Mutational study of an antibody Fv against a bacterial HMA domain-containing protein

The starting design is an antibody Fv whose loops sit across two helical stretches and the neighbouring loops of a bacterial HMA domain-containing protein. All structures and binding outcomes described here are computed predictions, with no experimental measurement behind them.

Target: MEKITVKIEGMMCGMCEAHINDVIRRIYPKAKKLVVSRKRNEAAFVSDEPVDEETLRKSIAETGYTFVSYASEPYEKKGLFG

Starting design: VH: QVQLVQSGAEVKKPGASVKVSCRASGYTFTDHDISWVRQAPGQGLEWMGWIFARDDDTDYSQKLQGRVTMTTDTSTNTVYMELRTLQSDDTAVYYCARAPFLFPGAKPEYYEFVWGQGTTVTVSS VL: DVVMTQSPLSLPVTLGQPASISCRSSQSLSSSYGLYAFNWFQQGPGQSPRRLIYKVSNRDSGVPDRFSGSGSGTDFTLKISRVEAEDVGVYYCMQSLNGAWTFGGGTKVEIK

Modelled complex:
């Protein structure tokens, strides 16, 4: 599994977080632990499936929010609920 | 029509706390932030922070971090702003405001910027 | 933090004459969504603020067409083509690019 972190600028309100959540969920419906936070200017999720940075960048850019950066790192699930 | 109606004026002594309410109507309360803005006598507008009613997430201005707490009551569509450890320079009119939800396809009523009528808080010894 | 700088701070005008207020942001608002973050407000004596202009140049509902906004990047302008007595008050620019709001210092418009 990989943890994906995208830095995003322009999330001005709480429904902006919901909007980005919906965009990512549409591309990666099986994404786990998806969190979108305007305070941290980021969206983060865990994926069992390969994530294509260009597809994600393009989809987020089409919304009018600014795609700033992308990071991927190995993720190991911890604990029974984790 | 979207309305924000605030609680009445308050007079406080230094060191006390104040809790101002803001009752919202005319829209889906859990779809929007409410921000608080204050204005000292003869001064400009100072943003204090926002609260998102869906999950009670908050962000406070760095100046007020640690002294301000915002909460909601979704059963009454009300936001509360509490400012602690009051000093004389906290004397101001306190406004709640709902910013528009700004992305393509948003409903027209989400595009409105609405202010409460203001609540005067006077801090004097 | 984004800083918003208004000028002038005080603007005495003659009725029927034009008025112009400038606002400069410390960060560029050039992205299409950044422009949504820029607003002008009017506050009459003893009143709550009222939004006049959103998205740099769009008049809010009920705002007379003598008000116009323009600008891009870091430089923005509010113009009143012919000042009327009801236009007396303080005008503020505001940005909300990343959710936190920053107001300009205000411009007091008064009739001389």
């Amino acid at each position: 599994m990989e943890k994906i972190t995208v830095k995003i600028e322009g999330m001005m309100c709480g429904m902006c977080e919901a909007h980005i959540n919906d965009v990512i969920r549409r591309i990666y419906p099986k994404a786990k632990k998806l969190v979108v936070s305007r305070k941290r200017n980021e969206a983060a999720f865990v994926s069992d499936e390969p994530v294509d940075e260009e597809t994600l960048r393009k989809s987020i850019a089409e919304t009018g929010y600014t795609f700033v950066s992308y990071a991927s790192e190995p993720y190991e699930k911890k604990g029974l609920f984790g | 029509q979207v309305q924000l109606v605030q609680s009445g004026a308050e007079v406080k002594k230094p060191g006390a706390s104040v809790k101002v309410s803001c009752r919202a109507s005319g829209y889906t309360f859990t779809d929007h932030d409410i921000s608080w803005v204050r204005q000292a006598p003869g001064q400009g507008l100072e943003w204090m922070g926002w609260i998102f009613a869906r999950d009670d997430d908050t962000d406070y201005s760095q100046k007020l971090q640690g002294r301000v707490t915002m909460t909601t009551d979704t059963s009454t569509n009300t936001v509360y702003m509490e400012l602690r450890t009051l000093q004389s320079d906290d004397t101001a009119v306190y406004y709640c405001a709902r910013a528009p939800f700004l992305f393509p396809g948003a409903k027209p009523e989400y595009y409105e910027f609405v202010w409460g009528q203001g609540t005067t808080v006077t801090v004097s010894s | 933090d984004v800083v918003m700088t208004q000028s002038p701070l005080s603007l005495p005008v003659t009725l029927g004459q034009p008025a112009s207020i400038s606002c400069r942001s410390s960060q560029s608002l050039s992205s299409s969504y950044g422009l949504y973050a820029f607003n002008w407000f009017q506050q009459g004596p003893g009143q709550s603020p009222r939004r006049l202009i959103y998205k740099v140049s769009n008049r809010d509902s009920g705002v007379p067409d003598r008000f116009s906004g323009s600008g891009s990047g870091t430089d923005f302008t509010l113009k009143i083509s012919r000042v009327e007595a009801e236009d007396v008050g303080v005008y503020y620019c505001m940005q909300s690019l990343n959710g936190a709001w920053t107001f300009g210092g205000g411009t007091k418009v008064e009739i001389k």

Numbering is sequential along each chain. Binder residues are marked heavy or light, and unmarked residues belong to the target.

Heavy Asp33 in CDR-H1 rests on Cys13, hydrogen-bonds to the Gly14 backbone and forms a salt bridge with Arg38. In CDR-H2, heavy Trp50 lies against Arg38 and Lys39, heavy Phe52 covers Gly14, and heavy Asp57, Thr58 and Asp59 gather around Lys39. CDR-H3 meets Met12, Cys13, Met15 and His19. Light Tyr33 touches Met12, Gly64 and Tyr65, while light Asn98 hydrogen-bonds to the Gly10 backbone.

1. Heavy D33Y, heavy F103T and light Y36F on the target: a large predicted impairment. The mutant cannot be placed reliably, so only its former contacts offer clues. Tyrosine cannot reproduce the salt bridge from heavy Asp33 to Arg38, threonine removes the ring that met His19, and light Tyr36 only grazed Met12. The lost charge is a plausible cause, but it is not tested alone.

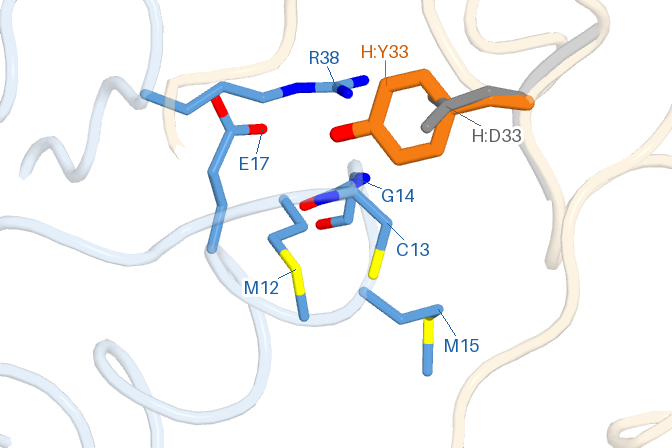
Heavy D33Y is overlaid on the earlier pose near Cys13, Gly14 and Arg38, with the old side chain gray, the new one orange and target residues blue. Dashes in these pictures mark polar contacts in a single prediction; the text goes by what most predictions agree on, which may be fewer bonds.

2. Against the target, heavy W50Y with light Y36K makes for a better predicted binder, which becomes the current lead. Heavy Tyr50 gives up the contact with Lys39 but stays against Arg38 and adds a hydrogen bond, plausibly because its hydroxyl suits the guanidinium group. Light Lys36, like its predecessor, only brushes Met12. Elsewhere, heavy Phe101 gains Cys16 and His19, and light Tyr33 exchanges contact with Tyr65 for a backbone hydrogen bond to Thr66. Both mutations are carried forward, although this comparison cannot divide the credit.

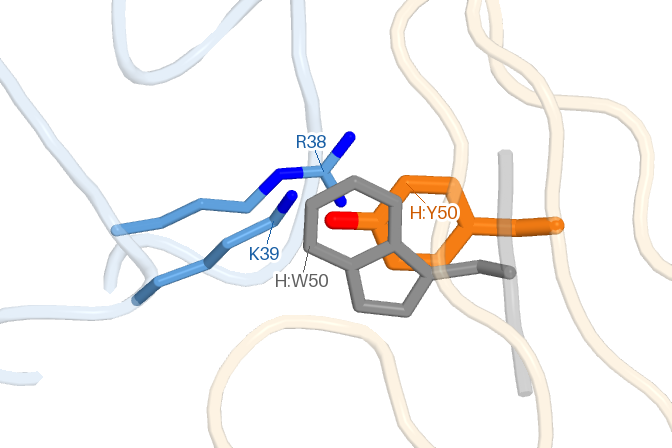
Heavy W50Y is shown beside Arg38 and Lys39.

3. Were the current lead to take on light A37L and light N98W, the predicted result would be a large loss of binding. Light Ala37 lies at the edge of Met12, and light Asn98 now leans on Arg38. Both replacements add bulk and may crowd the interface, but no dependable model of the complex emerges to confirm this.

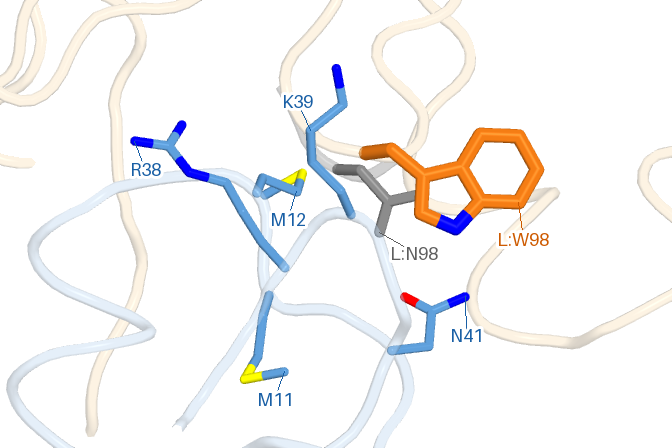
Light N98W is shown with Met12, Arg38, Lys39 and Asn41.

4. Heavy Y50Q is predicted to impair binding severely. The tyrosine both lay against Arg38 and hydrogen-bonded to it, whereas the glutamine's contacts cannot be assigned. A flexible amide, although capable of hydrogen bonding, appears to be a poor substitute for a hydroxyl held on a rigid ring.

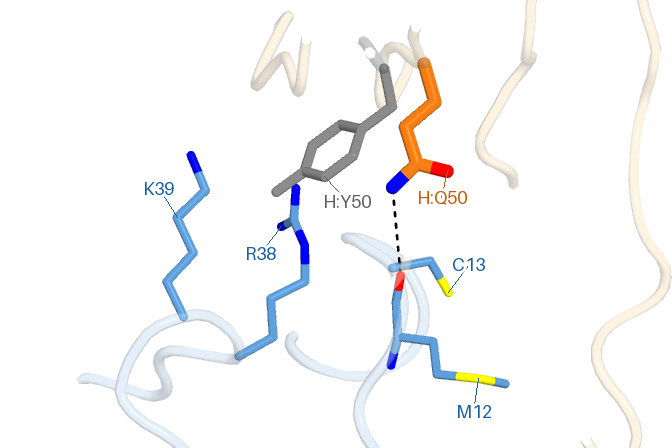
Heavy Y50Q is shown with Met12, Cys13, Arg38 and Lys39.

5. Heavy D31S, heavy F52L and light N98T make for a far worse predicted binder. In the current lead, heavy Asp31 skims Met15, heavy Phe52 covers Gly14 and Met15, and light Asn98 meets Arg38. Leucine may cover the exposed glycine less well than a flat ring does, but the mutant's placement is uncertain and any of its mutations could contribute.

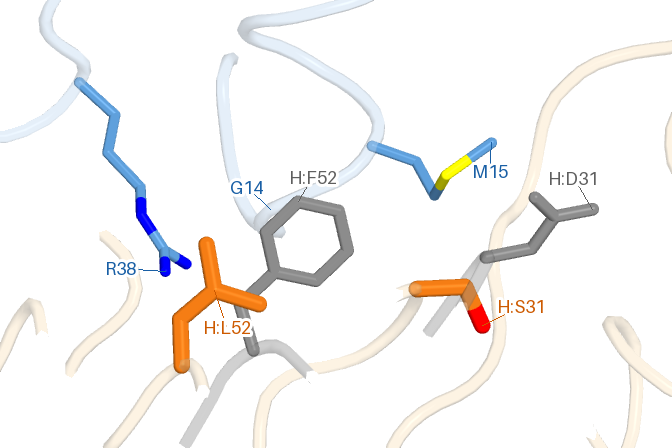
Heavy F52L and heavy D31S are shown near Gly14, Met15 and Arg38.

6. With light Y33K, the expected result is a large loss of binding. Light Tyr33 engages Thr66 through both packing and a backbone hydrogen bond, and the mutant finds no clear binding position. Since lysine retains the backbone, the loss more likely reflects the missing ring or the added charge.

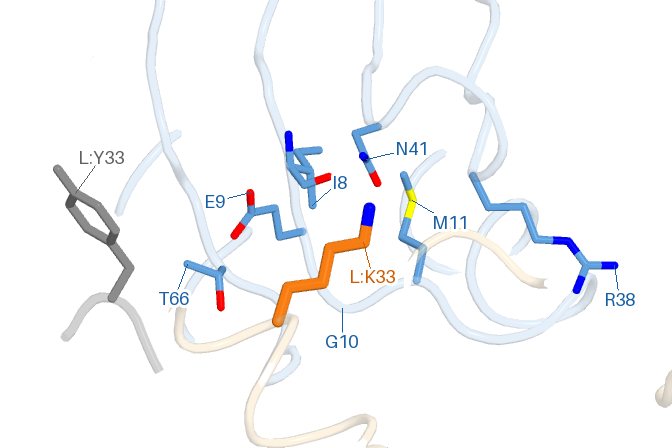
Light Y33K is overlaid on the earlier pose near Glu9, Gly10 and Thr66.

7. Heavy Y50W on the target: a large predicted impairment. This reversion removes the hydroxyl available to Arg38 and leaves the complex poorly defined. Tryptophan was accommodated in the starting design, but with light Lys36 present, tyrosine is strongly preferred. This suggests that heavy Tyr50 contributed to the gain in mutant 2.

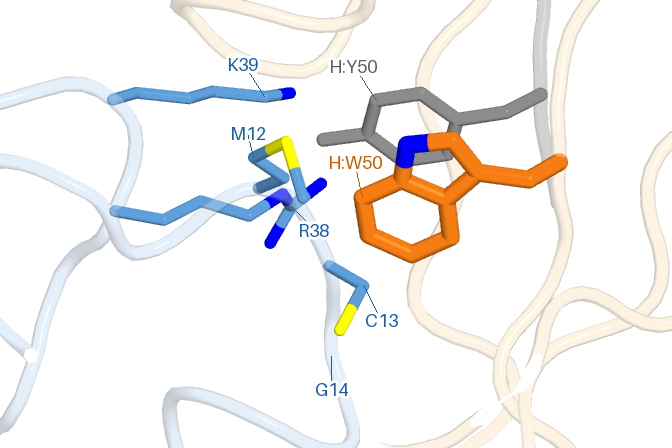
Heavy Y50W is shown with Cys13, Gly14, Arg38 and Lys39.

8. Light Y33R makes for a far worse predicted binder. No trustworthy arrangement shows what replaces the tyrosine's contacts with Thr66. Arginine fares as lysine did, suggesting that a long cationic side chain cannot stand in for this ring, even with Glu9 nearby.

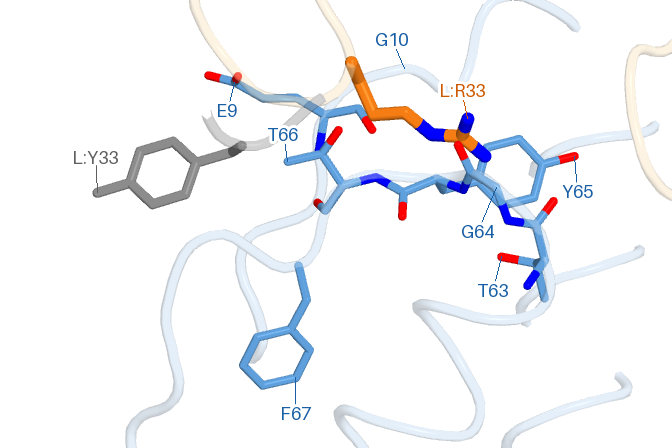
Light Y33R is overlaid on the earlier pose near Glu9, Tyr65 and Thr66.

9. Were the binder to take on heavy Y50F and light Y33T, predicted binding would fall sharply. The first removes the hydroxyl facing Arg38, and the second removes the ring beside Thr66. Either loss could matter, and the modelled complex is too uncertain to distinguish them.

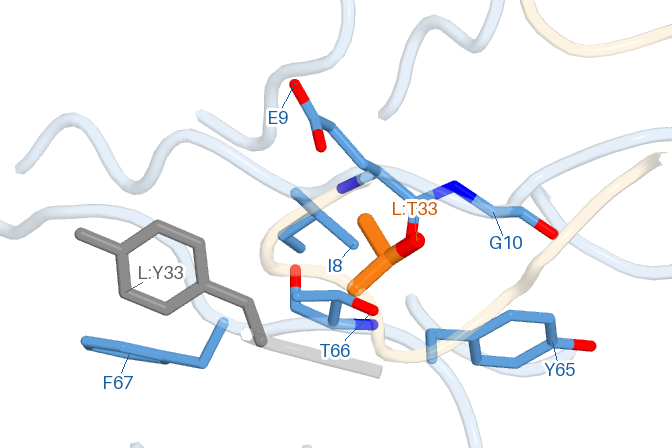
Light Y33T is overlaid on the earlier pose near Gly10, Tyr65 and Thr66.

10. Heavy F52Q brings a large predicted impairment. A polar amide replaces the ring over Gly14 and Met15, and the new contacts remain unresolved. Glycine leaves the helix backbone exposed and methionine is nonpolar, so this patch probably favors a broad hydrophobic face.

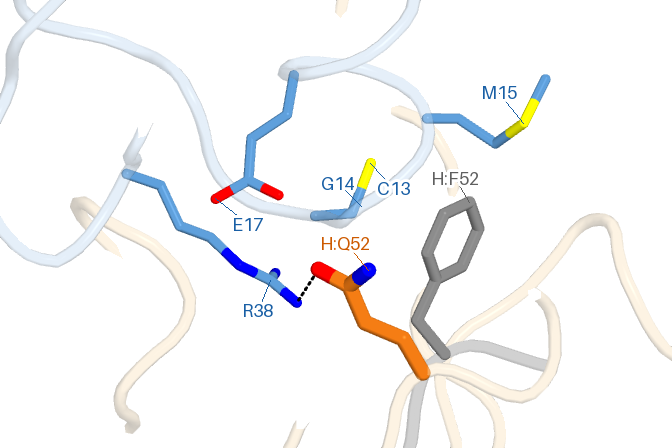
Heavy F52Q is shown with Gly14, Met15, Glu17 and Arg38.

11. Heavy D33G, light G34A and light A37Y make for a much poorer predicted binder. Glycine removes the carboxylate that held Arg38 and the Gly14 backbone, while the light mutations enlarge residues that scarcely reached Thr66 and Met12. The mutant has no convincing fit. As in mutant 1, suspicion falls on the loss of heavy Asp33, without isolating it.

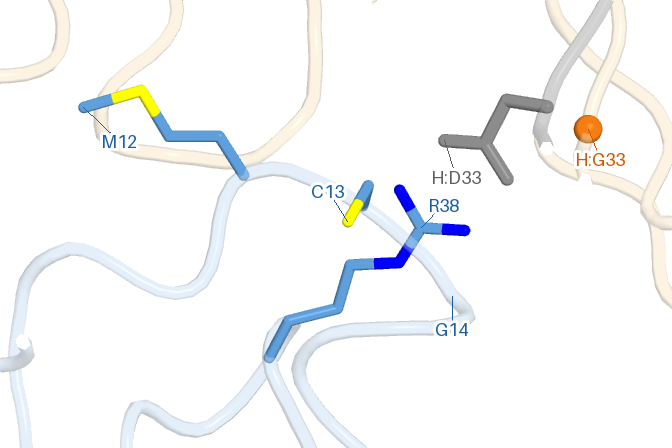
Heavy D33G is overlaid on the earlier pose near Cys13, Gly14 and Arg38.

12. Were the current lead to take on light S31D, the predicted result would be a loss of binding. The serine just reaches Glu9, whereas the aspartate makes no lasting contact. Light Tyr33 shifts from Thr66 to Gly10, and heavy Phe101 loses His19. Repulsion between the new carboxylate and Glu9 may displace the loop.

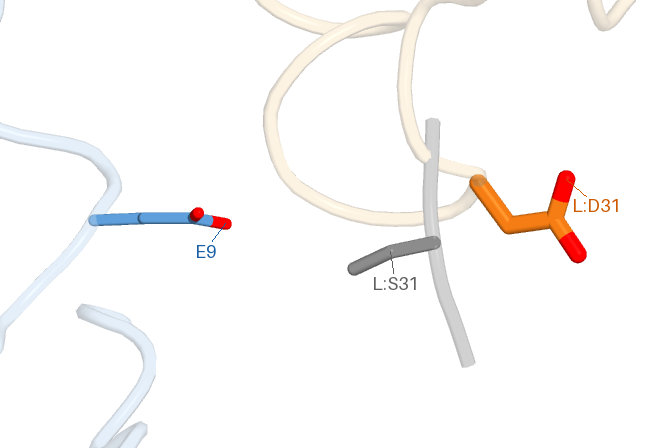
Light S31D is shown beside Glu9.

13. Heavy F101L and light K36L on the target: a predicted impairment. Heavy Phe101 spanned Cys13, Met15, Cys16 and His19, of which leucine retains only Met15. Light Leu36 and heavy Leu102 settle against Met12, heavy Phe103 gains Met15, and light Tyr33 gains Gly10. However, light Tyr33 loses its hydrogen bond to Thr66, and light Leu35 leaves Glu9. The added nonpolar packing apparently does not offset the rearrangement, for which either mutation could be responsible.

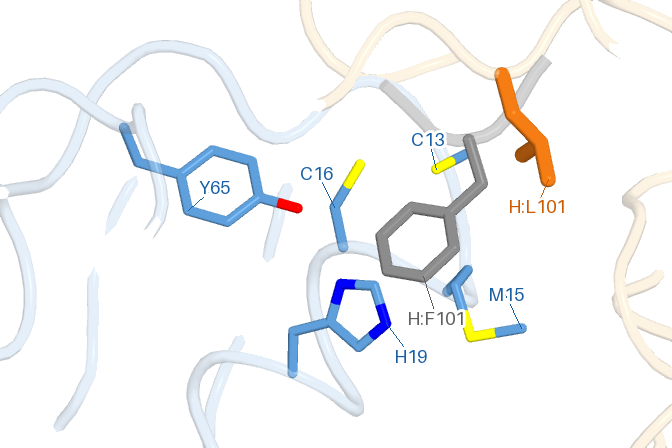
Heavy F101L is shown with Cys13, Met15, Cys16 and His19.

14. Heavy L102I makes for a worse predicted binder. Neither the leucine in the current lead nor the isoleucine touches the target consistently, so the contacts do not explain the result.

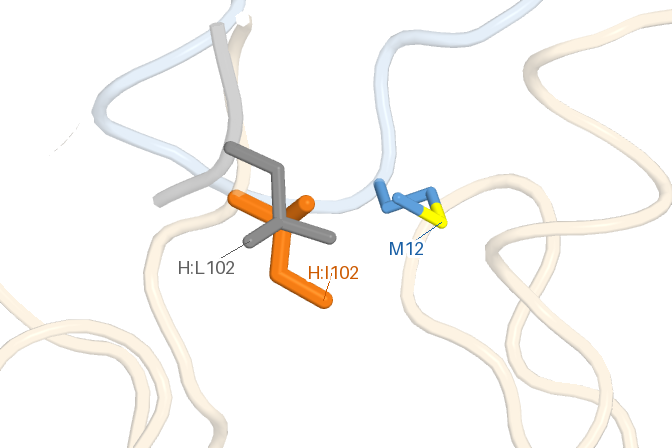
Heavy L102I is shown near Met12.

15. With heavy F101V, the expected result is an improvement in binding, and the mutant becomes the current lead. Valine keeps Cys13 and Met15 while releasing Cys16 and His19, so the ring's longer reach appears dispensable. A compact, branched side chain may fit the start of this helix more comfortably. The contrast with leucine is inconclusive, because mutant 13 also changed the light chain.

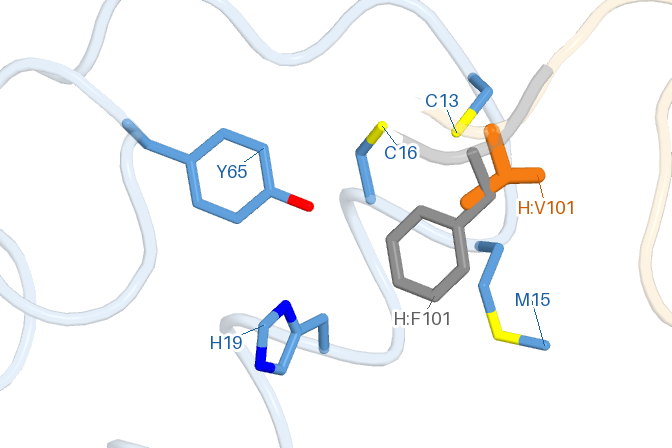
Heavy F101V is shown with Cys13, Met15, Cys16 and His19.

16. Heavy H32F, heavy D55Y and heavy D57E bring a predicted improvement, and all are retained. Heavy Tyr55 lies against Glu17 and Ala18, where aspartate made no stable contact. Heavy Glu57 remains near the like-charged Glu17 but gains a salt bridge to Arg38, presumably through its extra length. Heavy position 32 has no persistent target contact before or after, and heavy Asp33 loses its packing against Cys13. The new ring contact and ion pair are both plausible contributors, though neither is isolated.

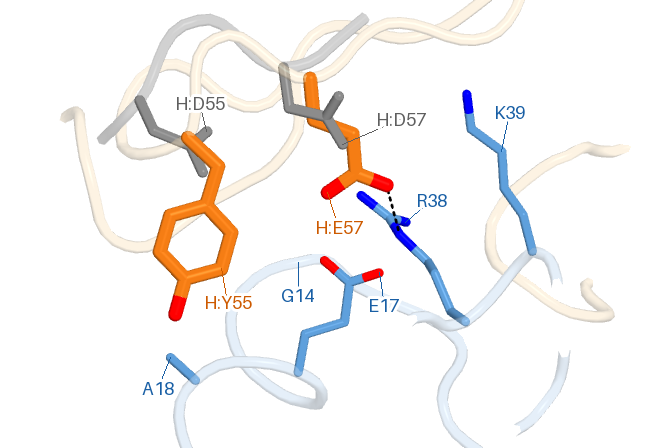
Heavy D57E and heavy D55Y are shown with Glu17, Ala18, Arg38 and Lys39.

The best design overall is mutant 16, carrying heavy H32F, W50Y, D55Y, D57E and F101V together with light Y36K. It is predicted to bind far better than the starting design, although its interface is modelled with only moderate confidence.

Final design: VH: QVQLVQSGAEVKKPGASVKVSCRASGYTFTDFDISWVRQAPGQGLEWMGYIFARYDETDYSQKLQGRVTMTTDTSTNTVYMELRTLQSDDTAVYYCARAPVLFPGAKPEYYEFVWGQGTTVTVSS VL: DVVMTQSPLSLPVTLGQPASISCRSSQSLSSSYGLKAFNWFQQGPGQSPRRLIYKVSNRDSGVPDRFSGSGSGTDFTLKISRVEAEDVGVYYCMQSLNGAWTFGGGTKVEIK

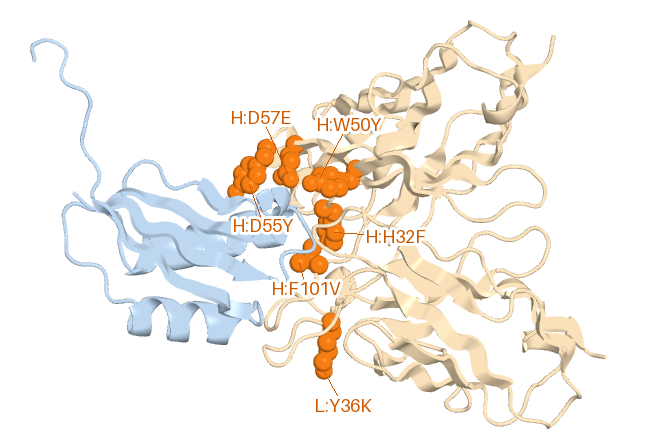
The final complex is shown with the target pale blue, the binder pale orange and the side chains that differ from the start as orange spheres.

The predictions favor a binder that surrounds Arg38 with complementary groups: carboxylates at heavy 33 and 57, tyrosine at heavy 50 and asparagine at light 98, which also hydrogen-bonds to Asn41 in the final model. Of these, heavy Tyr50 has the most direct support. Along the helix from Gly14 to His19, they favor aromatic rings at heavy 52, 55 and 103, with a compact valine at heavy 101 against Met15. Single mutations support the choices at heavy 52 and 101. Light Tyr33 and heavy Leu102 also seem worth keeping, although neither makes a steady contact in the final model.

The changes to avoid, on these predictions, are glutamine in place of the rings at heavy 50 or 52, a return to tryptophan at heavy 50, a positive charge at light 33, and an acidic residue at light 31 beside Glu9.